Reading a minibinder's grip on a fungal DUF167 protein

The target is a DUF167 domain-containing protein from Chaetomiaceae, and the binder is a 65-residue minibinder made of three helices. The structures are computed, and so are the outcomes: each one comes from a structure prediction model's view of the interface, and no experiment has confirmed any of them.

Target: MASRAIWYELAAKQAARNTLFLRCDITTGAPTSRQGIIAITEPAIKISVAAPARERRANHAVVKVLAEALNLRESNVQIIRGIKSRVKTFTAQGWWIDEPGEDRCLRRVLEYLEEARLNGGRRR
Starting design: NIISGLRRAYEDKSDEELIEHLEEEAEHFAEEYEELKESGTEEEIAEVVDAARTDLALIAELKSQ

In the starting model, helix 1 rests its small greasy residues I2, L6 and A9 against the target's I38, A39 and T41. In the loop that follows, Y10 hydrogen-bonds to the target's T27 and T28, and E11 forms a salt bridge with its R34. Helix 2 brings H21 and E25 to the same threonines, F29 to R86 and V87, and E32 to S85. Helix 3 is strongly acidic: E43, E47, D50 and D55 pair with the target's R81, R23, R4 and K46. This starting design is the first template, and a substitution is carried forward only when it improves on the template of the moment.

Trial 1: what happens with E11F + L58H, one substitution in the loop after helix 1 and one near the end of helix 3?
Prediction: binding is strongly reduced, and the template stays. E11 held the target's R34 through a salt bridge, while L58 only grazed K46. The modelled variant has no dependable placement on the target, so its new contacts can't be read. Losing the negative charge facing R34 may contribute, but the two changes can't be separated.

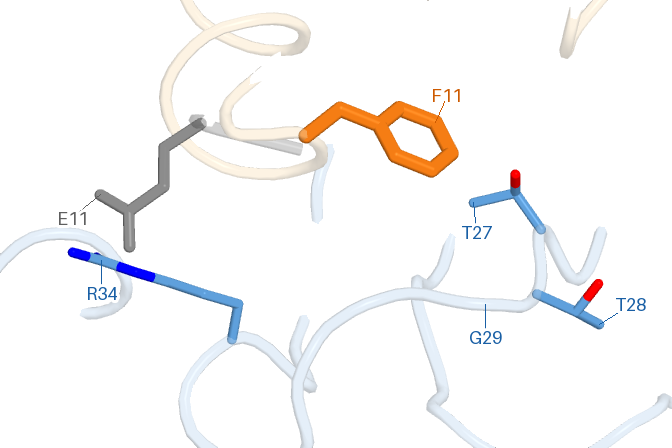
E11F, with the old side chain in gray, the new one in orange and the target's T27, T28, G29 and R34 in blue. Here and below, any dashes link polar atoms that lie close in one sampled model; the description keeps to bonds found in a majority of the models.

Trial 2: can a polar, aromatic ring replace a small greasy side chain in helix 3, as V48H?
Prediction: the substitution is expected to enhance affinity, and V48H joins the template. V48 made only a slight contact with the target's V87, and H48 makes an equally slight one with S85. Elsewhere, E25 gains hydrogen bonds to T28 and E43 packs against R81, while H21 loses its bond to T27 and D55 its salt bridge with K46. These mixed changes don't clearly explain the gain.

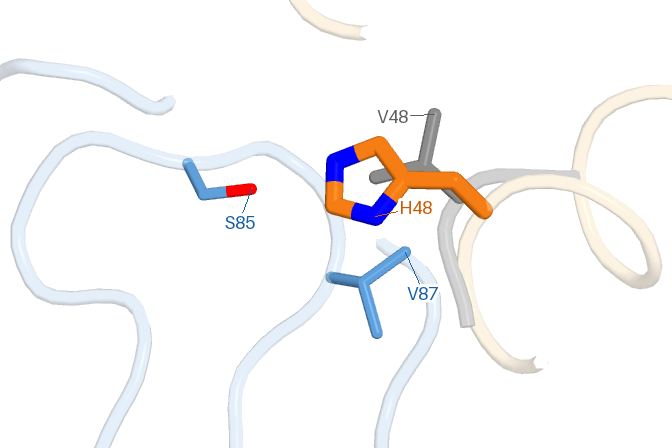
V48H beside the target's S85 and V87.

Trial 3: does the loop acid at position 11 still work when it is one carbon shorter, as E11D?
Prediction: computed binding goes down, and the template stays. D11 keeps the salt bridge with the target's R34 and also packs against it, and neighbouring D12 now touches P31. E25, however, no longer packs on T27. The charge is preserved, so the shorter reach may be what costs, though the contacts don't settle it.

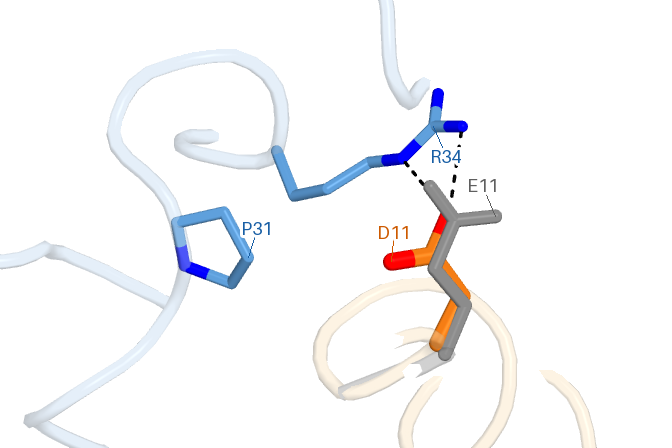
E11D beside the target's P31 and R34.

Trial 4: how much does the charge matter on helix 3, if E47Q keeps the shape but removes it?
Prediction: a large loss of affinity is expected, and the template stays. E47 formed salt bridges with the target's R23 and R81. Q47 still hydrogen-bonds to R23 and packs on R23 and V87, but both salt bridges are gone. With size nearly unchanged, the missing negative charge is the likely reason.

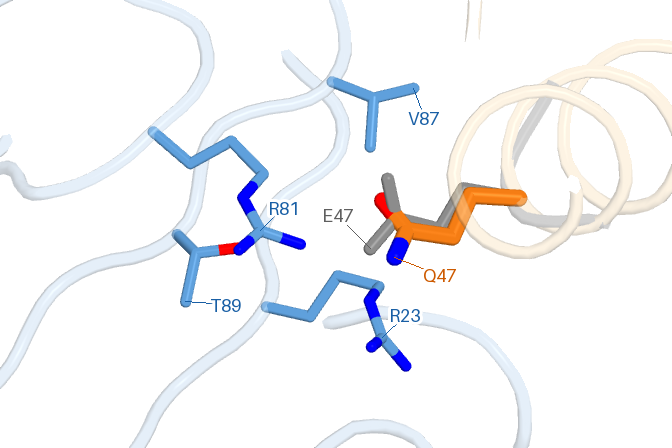
E47Q beside the target's R23, R81, V87 and T89.

Trial 5: is there room for a larger greasy side chain in helix 1, as L6F?
Prediction: binding is improved, and L6F joins the template. L6 packed only on the target's I38. F6 still covers I38 and also reaches T27 and K46, although E25 loses its packing on T27. The broader hydrophobic surface probably accounts for the gain.

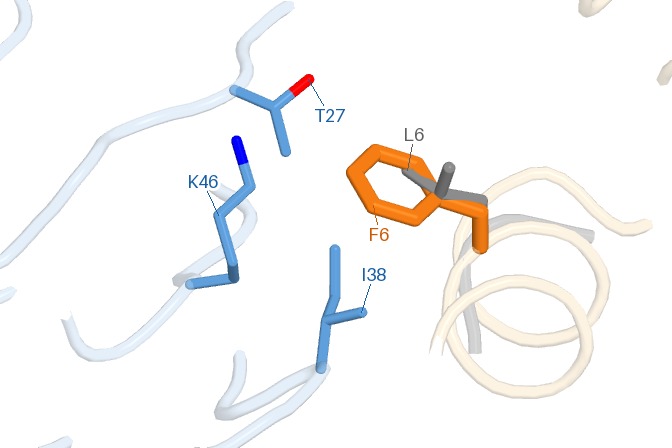
L6F beside the target's T27, I38 and K46.

Trial 6: what do R8T + Y10H do together, at the end of helix 1 and in the loop just after it?
Prediction: computed binding drops sharply, and the template stays. R8 sat near the target's R34, a like charge, whereas Y10 was busy, hydrogen-bonding to T27 and T28 and packing along T27 to A30. The variant finds no reliable position. Losing the larger tyrosine ring may matter, but the pair can't be split.

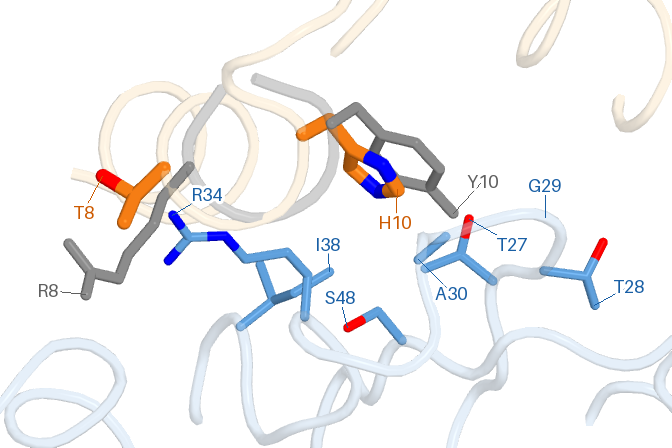
R8T and Y10H, with the target's T27, T28, G29, A30, R34, I38 and S48.

Trial 7: can an aromatic ring take over from the helix 2 acid that meets the threonines, in E25Y + E44D?
Prediction: affinity is expected to fall far below the template's, which stays. E25 hydrogen-bonded to the target's T27 and T28. Y25 bonds to the backbone of I26 instead and packs on I26, T27 and R86. On helix 3, D44 gains a salt bridge with R81, which E44 only brushed. More packing and a new ion pair evidently don't compensate, perhaps because E25's charge and its bonds to the threonines are lost.

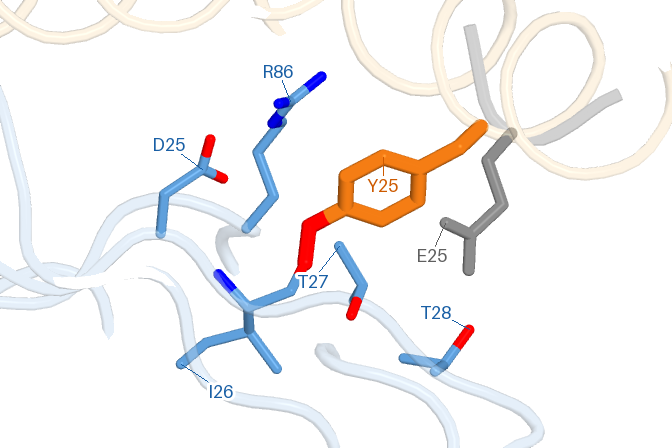
E25Y beside the target's D25, I26, T27, T28 and R86.

Trial 8: does Y10H fare differently alongside a helix 1 change, as I2M + Y10H?
Prediction: binding is again strongly reduced, and the template stays. I2 packed on the target's A39, and Y10 made the same bonds and packing as before. The model offers no trustworthy pose for the variant. Both pairs containing Y10H fail, which casts suspicion on the loss of tyrosine without proving it.

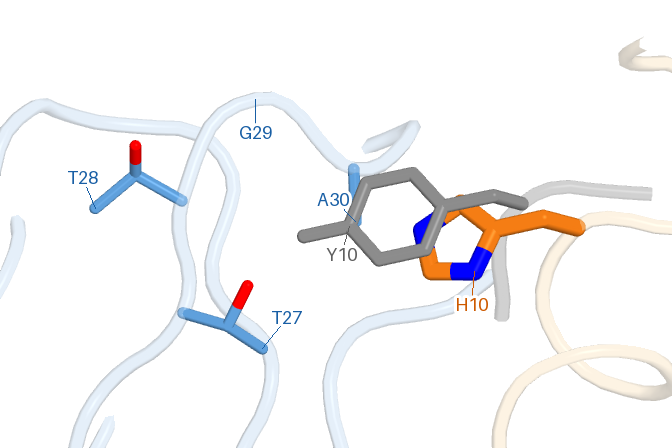
Y10H beside the target's T27, T28, G29 and A30.

Trial 9: will a shorter acid serve at position 25, as E25D?
Prediction: computed binding goes down, and the template stays. D25 of the binder keeps the charge but makes no lasting contact with the target, so the hydrogen bonds to T27 and T28 vanish. F29 also stops packing on V87. The shorter side chain probably falls short of the threonines.

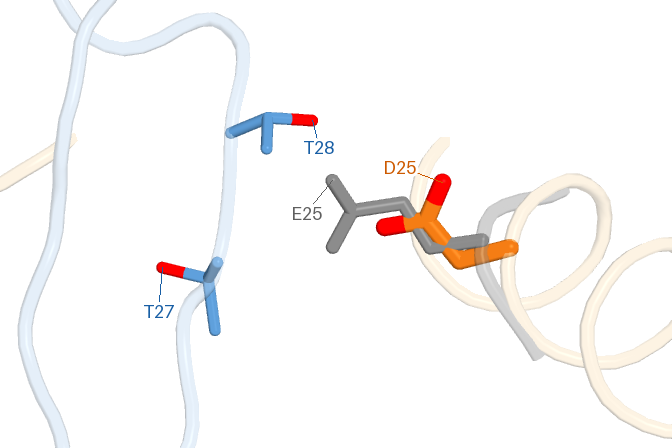
E25D beside the target's T27 and T28.

Trial 10: would a greasy residue do better at the far end of helix 2, as E32L?
Prediction: affinity is expected to drop by a large margin, and the template stays. E32 hydrogen-bonded to the target's S85. L32 packs on P43 and V87, but the whole binder shifts, and Y10, E25 and E47 each lose a contact. Trading a polar group for a greasy one seems to disturb more than it adds.

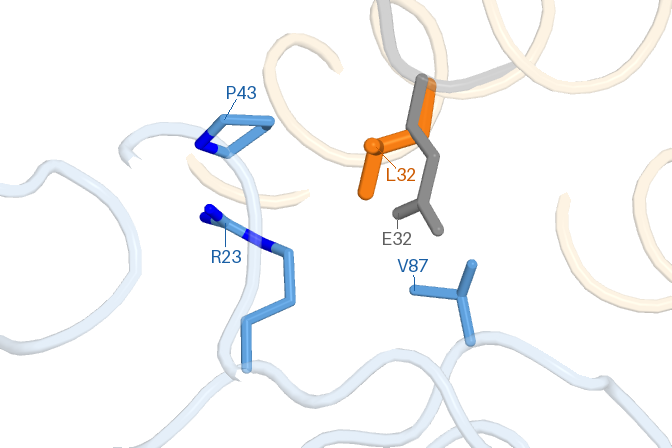
E32L beside the target's R23, P43 and V87.

Trial 11: can the small A9 of helix 1 give way to a bulky ring, as A9Y?
Prediction: binding is sharply reduced, and the template stays. A9 packed snugly on the target's I38. With Y9 the model no longer places the binder convincingly. The likely problem is size, with too little room for a large side chain.

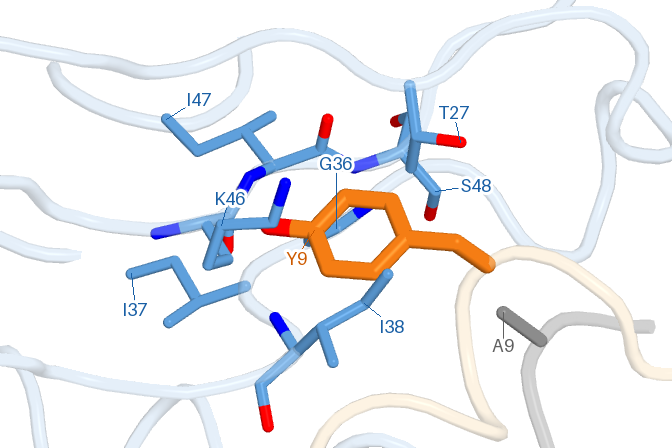
A9Y among the target's T27, G36, I37, I38, K46, I47 and S48.

Trial 12: does lengthening the neighbouring loop acid help, as D12E?
Prediction: binding is essentially unchanged, and the template stays. D12 had no lasting contact with the target, and E12 merely grazes P31, while F29 loses its packing on V87. The charge is the same and little is gained, which fits the flat result.

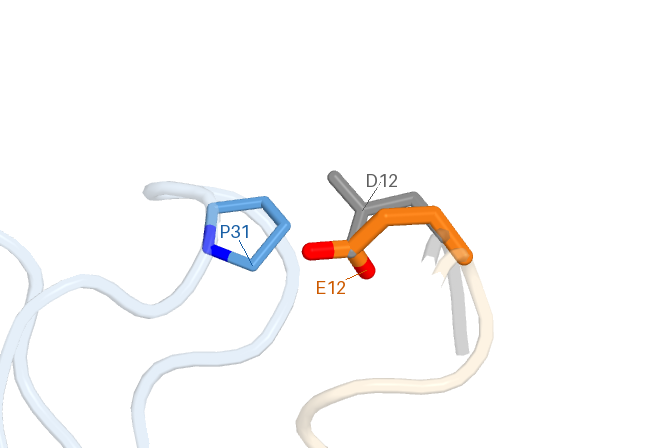
D12E beside the target's P31.

Trial 13: what if the acid at position 32 is kept but shortened, as E32D?
Prediction: affinity stays about level, and the template is kept. D32 loses the hydrogen bond to the target's S85, and E25 loses one to T27. The S85 bond therefore appears to contribute little by itself, while a polar, charged residue remains tolerable here.

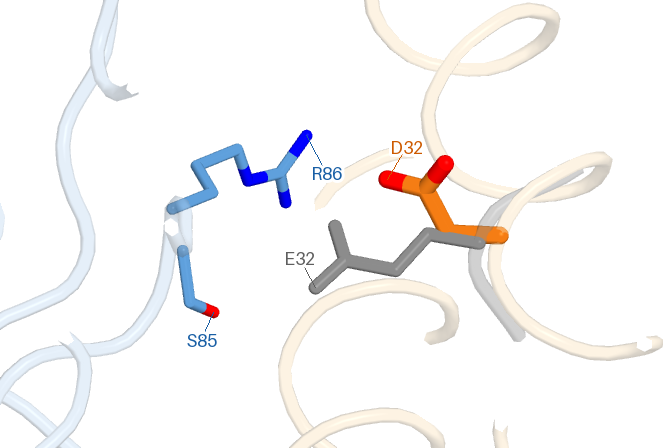
E32D beside the target's S85 and R86.

Trial 14: what does a hydroxyl on the helix 2 ring bring, in F29Y + L58A?
Prediction: the pair is expected to enhance affinity, and both substitutions join the template. F29 packed on the target's R86 and V87. Y29 keeps R86, gives up V87 and gains a hydrogen bond to the target's D25. Position 58 has no lasting contact before or after. The new bond is a plausible source of the gain, but L58A was never tried alone.

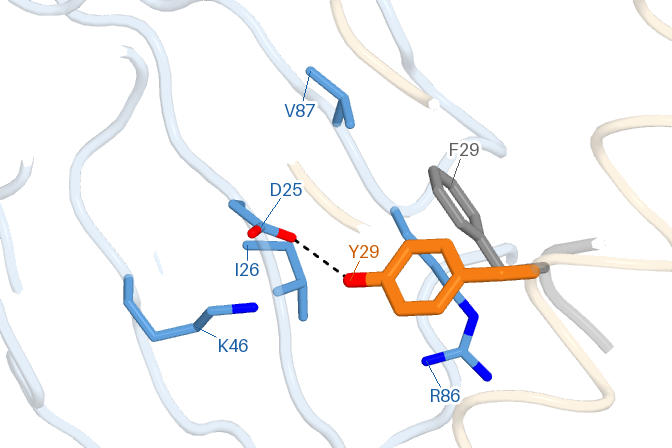
F29Y beside the target's D25, I26, K46, R86 and V87.

Trial 15: can a ring stand in for an acid on helix 3, as E43Y?
Prediction: computed binding falls steeply, and the template stays. E43 formed a salt bridge with the target's R23, whereas Y43 only packs on R81. E25 also moves from T28 to T27 and K46. Losing a negative charge near two arginines is the likely cost.

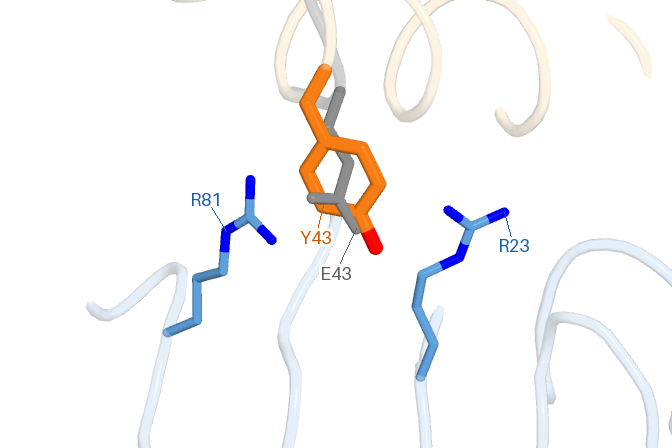
E43Y beside the target's R23 and R81.

Trial 16: can position 25 turn greasy, in E25L + T54W?
Prediction: a severe loss of affinity is expected, and the template stays. E25 hydrogen-bonded to the target's T28 and formed a salt bridge with R86, while T54 only skimmed K46. The variant settles into no dependable pose. Leucine can offer neither charge nor hydrogen bond, but T54W may share the blame.

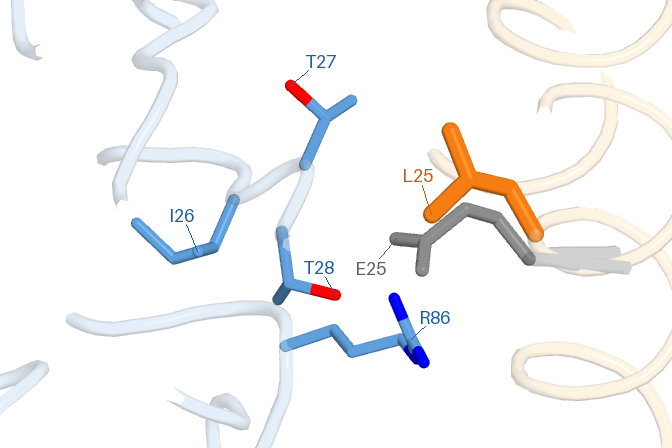
E25L beside the target's I26, T27, T28 and R86.

The best design overall is therefore the template carrying V48H, L6F, F29Y and L58A, and its predicted binding is far better than the starting design's.

Final design: NIISGFRRAYEDKSDEELIEHLEEEAEHYAEEYEELKESGTEEEIAEHVDAARTDLAAIAELKSQ

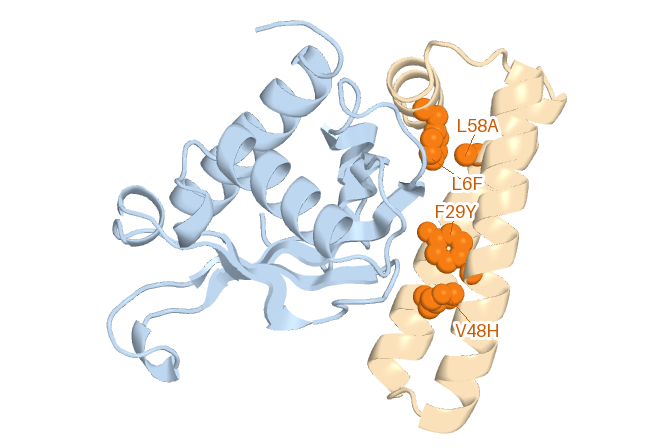
The whole final complex, with the target in pale blue, the binder in pale orange and the side chains that differ from the start as orange spheres.

What does this target want from a binder? The predictions favor acids facing its arginines. E47 and E43 both meet R23, and replacing either with an uncharged residue costs a great deal. Position 11, opposite R34, favors glutamate over the shorter aspartate. Position 25 also favors glutamate, which reaches T28 and R86; aspartate is worse, and the tyrosine and leucine versions fare worse still, though each came with a second change. Position 32 accepts either acid but not leucine.

Against I38, the predictions favor a broad aromatic at position 6 and a small residue at position 9. Tyrosine looks worth keeping at position 10, and also suits position 29, where it meets D25 and R86, though both readings rest on paired substitutions. Histidine at 48 is favored for reasons the contacts leave open. What to avoid is neutralizing the acids that face arginines, shortening those at 11 and 25, or forcing bulk in at position 9.